# Fitting a helical minibinder to a Streptomyces primase/polymerase domain

Let's begin with the surface the binder covered. It was a patch of short strands, glycine-bearing loops and a little helix, with hydrophobic side chains, exposed backbone and a few charges. It belonged to a Streptomyces protein annotated as containing a bifunctional DNA primase/polymerase N-terminal domain. All the structures and binding effects you will meet here were computed, and none was measured.

The target: MTISPRSTPGDRADRTAPSAGTVPRPRPAMDDTPDLRPGTDGDSPATGWLRPTGRVPAVLSAWGHGVLAEVPTGIAWDVVRVPSELGPDTVRRLRATRAPLGPVLTTPLGTDFVVAPGSADGWAVTGTSVLGRGTLVLLPPPETVEPRRVGSRGWLVAPDGRGTLTRAADLRDAYTEALSAAAAAQESAAVEPA

The 79-residue starting binder: SLEDAIFLYRLAKRRLDRVIAEGPNRPQLVEQQRLHAFIGKWLAELREEAERAGDEDALRRIAEVEREVEAILRDLARR

At the outset, the binder's first helix lay along target Arg133 and Gly134. From its second helix, Leu35, Phe38 and Trp42 covered the area around target Pro72 and Leu136, while Arg34 and Lys41 formed salt bridges with target Glu70, and Glu45 with target Arg55. A script chose the changes, always in the binder and always starting from the best design so far.

## Design 1: Ser1→Pro + Leu8→Phe + Ala53→Val

Versus the starting design, Ser1→Pro + Leu8→Phe + Ala53→Val was predicted to bind better. Leu8 had rested only on target Gly134. As the binder shifted, the larger Phe8 ring also reached target Pro72, Arg133 and Thr135. Positions 1 and 53 had no lasting contact, so the ring was the likeliest contributor, though it was not tested alone. All three changes were carried forward.

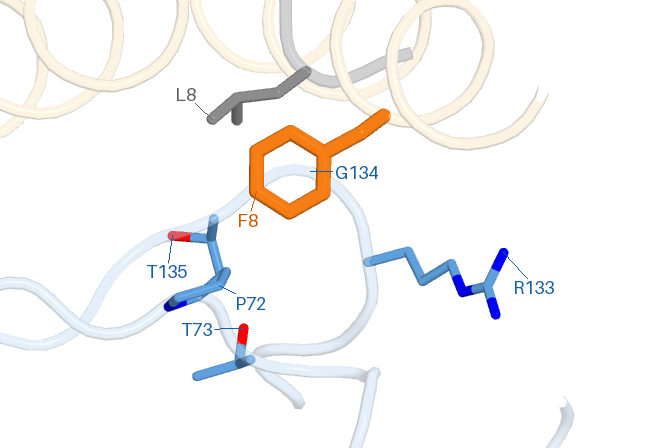
Leu8→Phe beside target Pro72 and Arg133 to Thr135, with the old side chain gray, the new one orange and the target blue. Dashes in these pictures mark polar contacts in a single prediction; some don't hold up in repeat predictions, and the text doesn't count them.

## Design 2: Phe8→Ile + Arg15→His

If tested, Phe8→Ile + Arg15→His was expected to come out far behind the best design so far. No dependable bound arrangement emerged. Arg15 had only grazed target residues 133 to 135, whereas Phe8 had packed broadly. Branched isoleucine may have covered that surface poorly, though the histidine could share the blame. We kept Design 1.

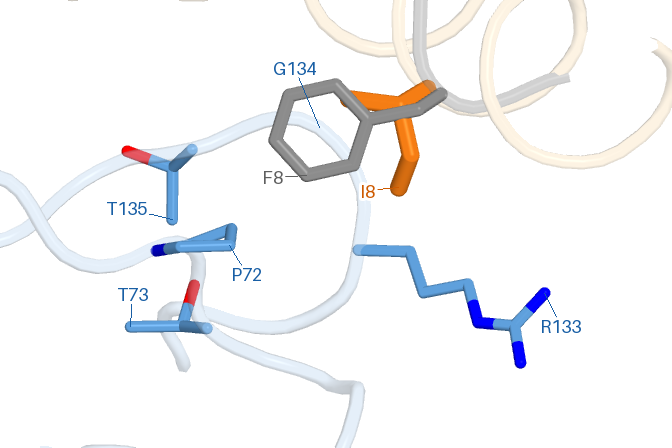
An overlay of Phe8→Ile near target Pro72, Gly134 and Thr135.

## Design 3: Asp4→Asn + Val53→Ala

What Asp4→Asn + Val53→Ala produced was tighter predicted binding. Asp4 had by then been only brushing target Arg133. Asn4, whose amide can donate hydrogen bonds, engaged the backbone of target Pro52 and Thr53 and leaned on target Ile75. The binder moved: Phe7 and Phe8 left target Arg133, Phe8 reached target Leu136, Leu11 met target Gly74, and Glu31 hydrogen-bonded to target Thr135. Binder position 53 remained out of contact, suggesting that the asparagine mattered more. Both changes stayed.

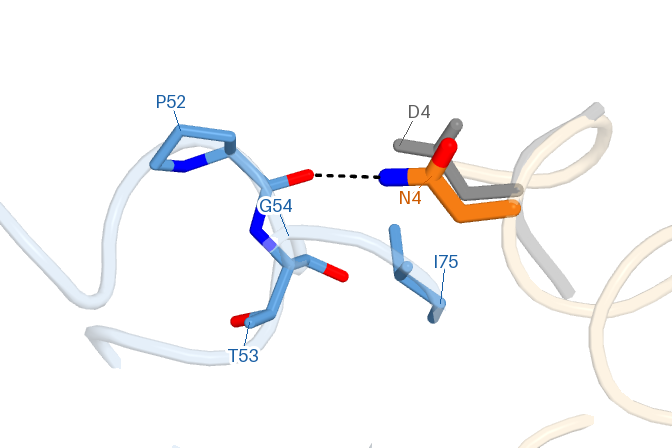
An overlay of Asp4→Asn near target Pro52, Thr53 and Ile75.

## Design 4: Phe8→Arg + Leu11→Ile + Arg34→Lys

Once Phe8→Arg + Leu11→Ile + Arg34→Lys was considered, binding was expected to fall sharply, and the binder could not be placed reliably. Phe8 had sat among target Pro72, Ile75 and Leu136, plausibly a poor home for a charge. Leu11 had lined target Gly74, Arg133 and Gly134, so its reshaping could also have hurt. Arg34 had no regular partner. Design 3 stood.

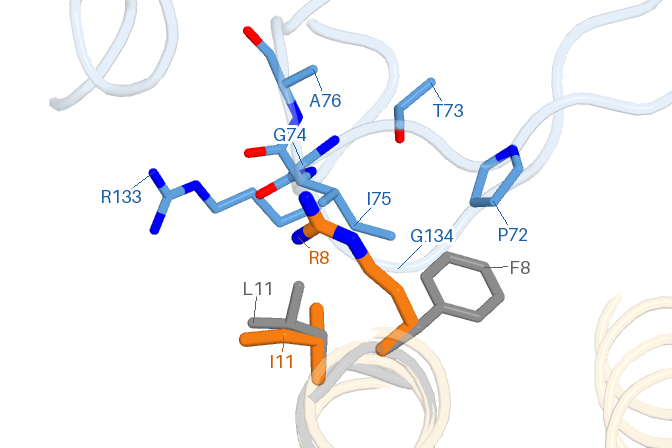
An overlay of Phe8→Arg + Leu11→Ile near target Pro72, Ile75 and Gly134.

## Design 5: Arg34→Gln + Phe38→Asn

Arg34→Gln + Phe38→Asn on the target: a probable large impairment, with no trustworthy complex predicted. Arg34 had been free of the target, but Phe38, on the second helix, had spanned target Arg55, Glu70, Pro72 and Leu136. A small polar amide presumably could not replace that broad ring. We dropped the pair.

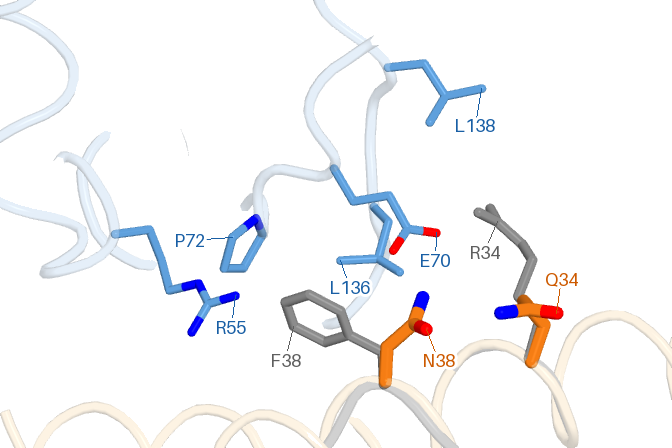
An overlay of Arg34→Gln + Phe38→Asn near target Glu70, Pro72 and Leu136.

## Design 6: Leu11→His + Phe38→Arg + Glu45→Tyr

Versus the best design so far, Leu11→His + Phe38→Arg + Glu45→Tyr was predicted to bind far worse. Its position on the target was uncertain. Leu11 and Phe38 had supplied hydrophobic packing, and Glu45 a salt bridge to target Arg55. That arginine now faced a new positive charge and had lost its acidic partner. Any of the three changes could have been costly, and none was kept.

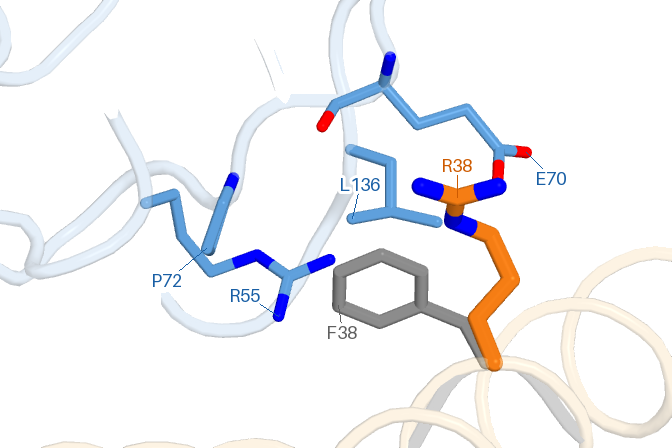
An overlay of Phe38→Arg near target Arg55, Glu70, Pro72 and Leu136.

## Design 7: Ala12→Tyr + Leu35→Phe

If tested, Ala12→Tyr + Leu35→Phe was expected to trail the best design so far by a wide margin. No convincing fit appeared. Ala12 had just skimmed target Gly134, and Leu35 had lain against target Gly134, Thr135 and Leu136. Two bulkier side chains aimed at the same stretch may have crowded it. We stayed with Design 3.

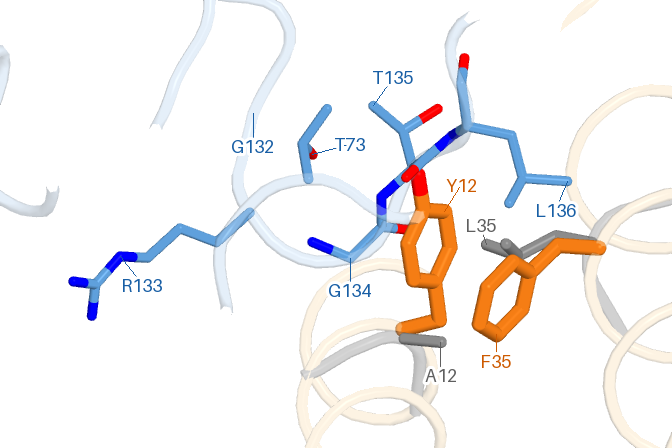
An overlay of Ala12→Tyr + Leu35→Phe near target Gly134, Thr135 and Leu136.

## Design 8: Leu35→His + His36→Phe

What Leu35→His + His36→Phe produced was stronger modelled binding. Leucine had offered only packing. His35 still packed on target Thr135 and Leu136, but added hydrogen bonds to Thr135 and the Gly134 backbone, which plausibly suited this partly polar strand. The binder shifted, Arg15 bonded to the backbone of target Arg133, and Glu31 let go of target Thr135. Position 36 had no settled contact either way, although an indirect effect remained possible. Both changes went forward.

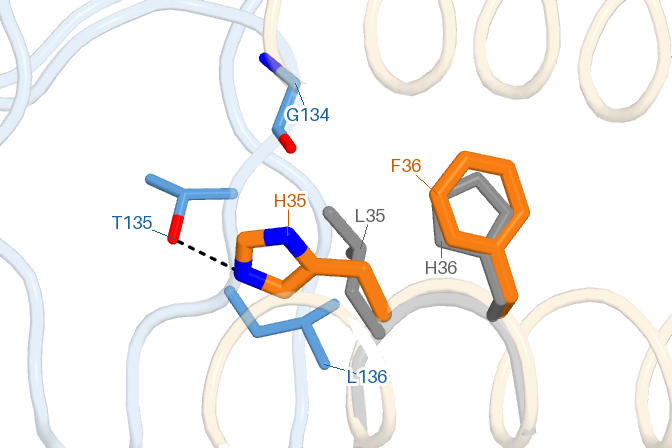
An overlay of Leu35→His + His36→Phe near target Gly134, Thr135 and Leu136.

## Design 9: Arg15→Tyr

Once Arg15→Tyr was made, binding was expected to increase over the best design so far. On the first helix, Arg15 had hydrogen-bonded to the backbone of target Arg133 and touched target Thr135. Tyr15 gave up that bond, kept the Thr135 contact and added target Gly132. Glycine leaves its backbone exposed, and a flat ring probably lay well there. This time the credit belonged to a single change, and we kept it.

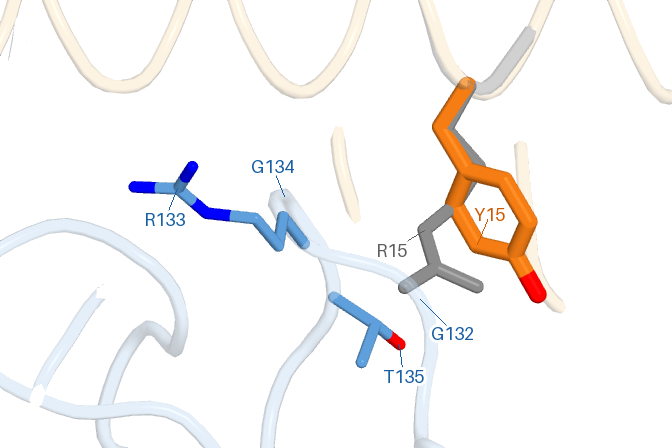
An overlay of Arg15→Tyr near target Gly132, Arg133 and Thr135.

## Design 10: Leu11→Gln + Asp75→Glu

Leu11→Gln + Asp75→Glu on the target: a probable impairment. Leu11 had touched target Gly74 and Arg133, but Gln11 held only Arg133. The binder shifted and Tyr15 left target Gly132. New bonds, from His35 to the target Gly134 backbone and from Lys41 to target Glu70, apparently did not compensate. Binder position 75, on the third helix, had no steady partner, pointing suspicion at the glutamine. Design 9 stood.

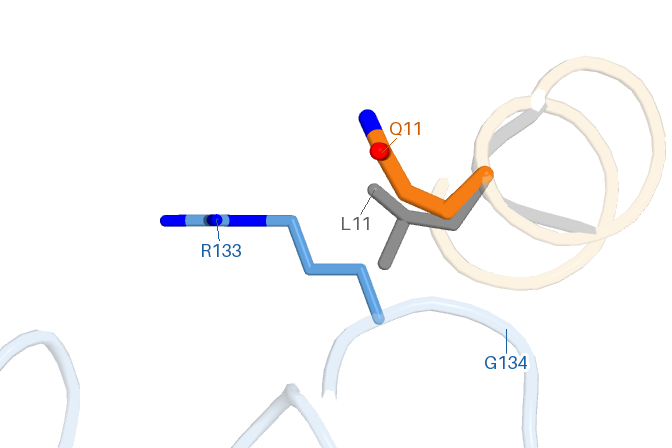
An overlay of Leu11→Gln near target Arg133 and Gly134.

## Design 11: Phe38→Val

Versus the best design so far, Phe38→Val was predicted to bind much worse. This change alone left the binder without a reliable placement. Valine is hydrophobic too, but probably too short to span target Arg55, Glu70, Pro72 and Leu136 as the ring had. We retained Phe38.

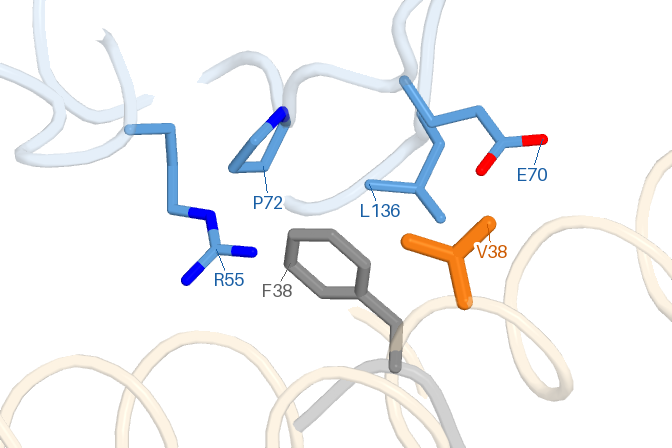
Phe38→Val beside target Arg55, Glu70, Pro72 and Leu136.

## Design 12: Phe7→Tyr + Glu31→Lys

If tested, Phe7→Tyr + Glu31→Lys was expected to finish far behind the best design so far. No credible binding mode was found. Phe7 had rested on target Ile75, and Glu31 had regained its hydrogen bond to target Thr135. The added hydroxyl may have fitted badly, or the charge reversal may have broken that bond. We could not separate the two, and discarded both.

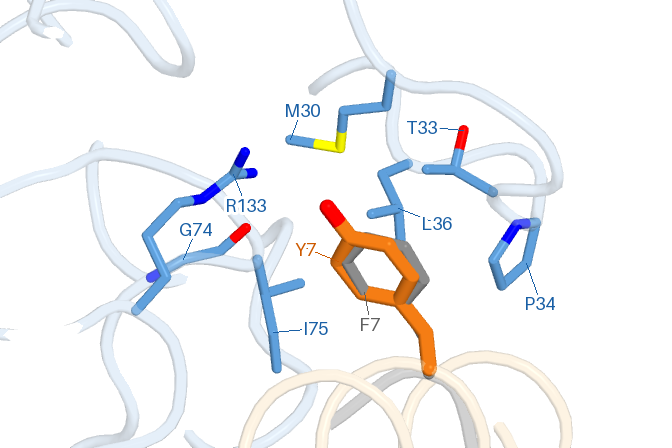
An overlay of Phe7→Tyr near target Gly74, Ile75 and Arg133.

## Design 13: Phe7→His + Leu11→Gln

What Phe7→His + Leu11→Gln produced was weaker predicted binding. Both new side chains hydrogen-bonded to the backbone of target Gly74, and Gln11 preserved leucine's contacts. But positions 7 and 8 stopped packing on target Ile75, although Asn4 moved onto it, and Tyr15 again left target Gly132. The new hydrogen bonds seemed a poor trade for hydrophobic cover, so we set this design aside.

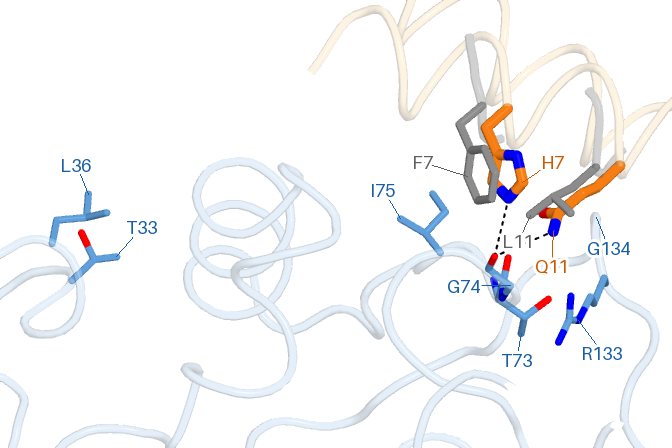
Phe7→His + Leu11→Gln beside target Gly74, Ile75 and Arg133.

## Design 14: His35→Asn + Phe38→Leu

Once His35→Asn + Phe38→Leu was considered, binding was expected to drop steeply. Asn35 bonded to the backbone of target Gly134 and Leu136, but lost histidine's hydrogen bond to Thr135 and its packing on Leu136. Leu38 kept target Glu70 and Leu136 while missing Arg55 and Pro72, and Tyr15 left target Thr135. The smaller side chains probably covered too little surface. Neither was adopted.

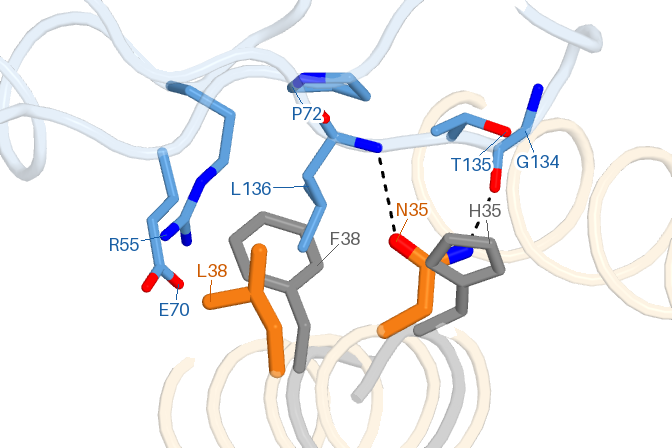
His35→Asn + Phe38→Leu beside target Arg55, Pro72, Thr135 and Leu136.

## Design 15: Glu3→Ser + Phe38→Leu

Glu3→Ser + Phe38→Leu on the target: a probable severe impairment, with no dependable complex. Glu3, early in the first helix, had not engaged the target. The likelier cause was again the missing ring over target Pro72, consistent with every other replacement of Phe38. We stayed with Design 9.

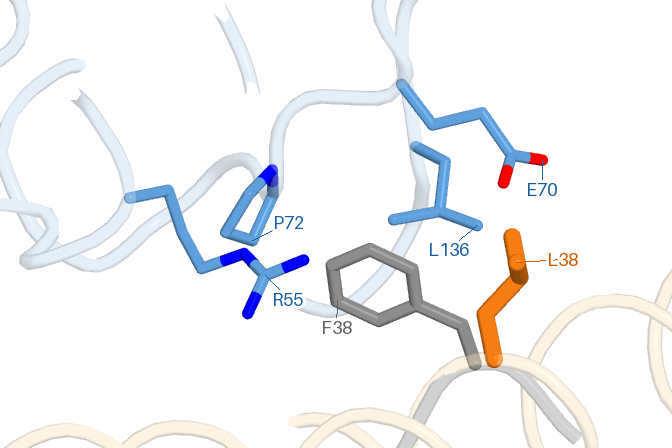
An overlay of Phe38→Leu near target Arg55, Glu70, Pro72 and Leu136.

## Design 16: Leu11→Ala + Arg18→Asp + Glu45→Pro

Versus the best design so far, Leu11→Ala + Arg18→Asp + Glu45→Pro was predicted to bind far worse. Ala11 touched target Arg133 but no longer Gly74, and position 18 stayed out of contact. Pro45 lost the salt bridge to target Arg55 and may have distorted the second helix. The binder shifted, pulling Asn4 off target Pro52 and Thr53. New contacts, including a salt bridge from Glu31 to target Arg81, evidently fell short. We kept none of these changes.

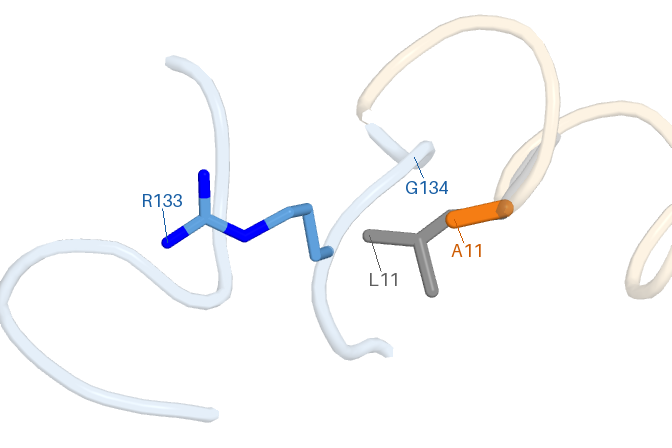
An overlay of Leu11→Ala near target Arg133 and Gly134.

## Design 17: Phe7→Lys

If tested, Phe7→Lys was expected to land well behind the best design so far, a large loss. Yet Lys7 still touched target Ile75, Asn4 joined it there, and the only contact lost was between Tyr15 and target Gly132. Those differences hardly explained so large a drop. Perhaps a flexible, charged side chain covered isoleucine less well than the ring. Phe7 stayed.

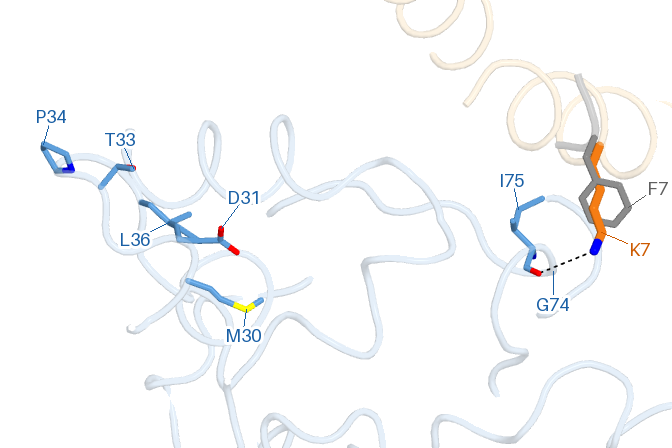
Phe7→Lys beside target Leu36, Gly74 and Ile75.

## What this target wants from a binder

The best design overall was Design 9, with a confidently modelled interface and far better predicted binding than the start. It carried Ser1→Pro + Asp4→Asn + Leu8→Phe + Arg15→Tyr + Leu35→His + His36→Phe.

Its sequence: PLENAIFFYRLAKRYLDRVIAEGPNRPQLVEQQRHFAFIGKWLAELREEAERAGDEDALRRIAEVEREVEAILRDLARR

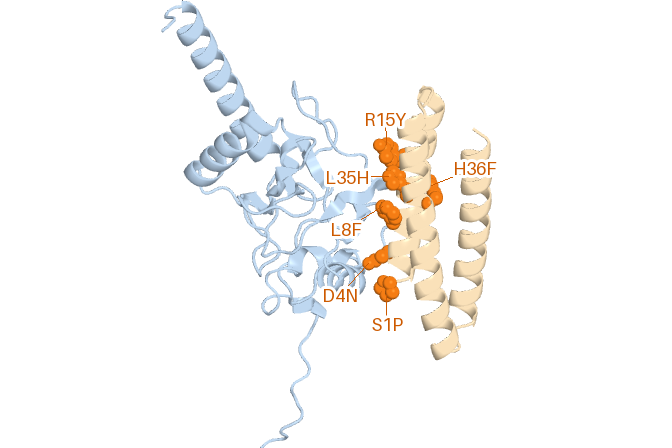
The whole final complex, with the target pale blue, the binder pale orange and side chains that differ from the start as orange spheres.

So what did the predictions favor? At the center, they favored phenylalanine at binder positions 8 and 38, around target Pro72 and Leu136, with Trp42 alongside, though that residue was never varied. Along the first helix, they favored Phe7 on target Ile75, Leu11 against target Gly74 and Arg133, and Tyr15 over target Gly132 and Thr135.

Around that core, they favored well-placed polar groups: Asn4 for the backbone of target Pro52 and Thr53, His35 and Glu31 for target Thr135, and Glu45 opposite target Arg55. These preferences came from combined changes and were less certain than those for Phe7, Tyr15 and Phe38, which single changes supported.

The predictions argued against shrinking the central rings, putting charges at positions 7, 8 or 38, making position 11 polar, and adding bulk at 12 and 35 together. Extra hydrogen bonds appeared to help most when the packing around them survived.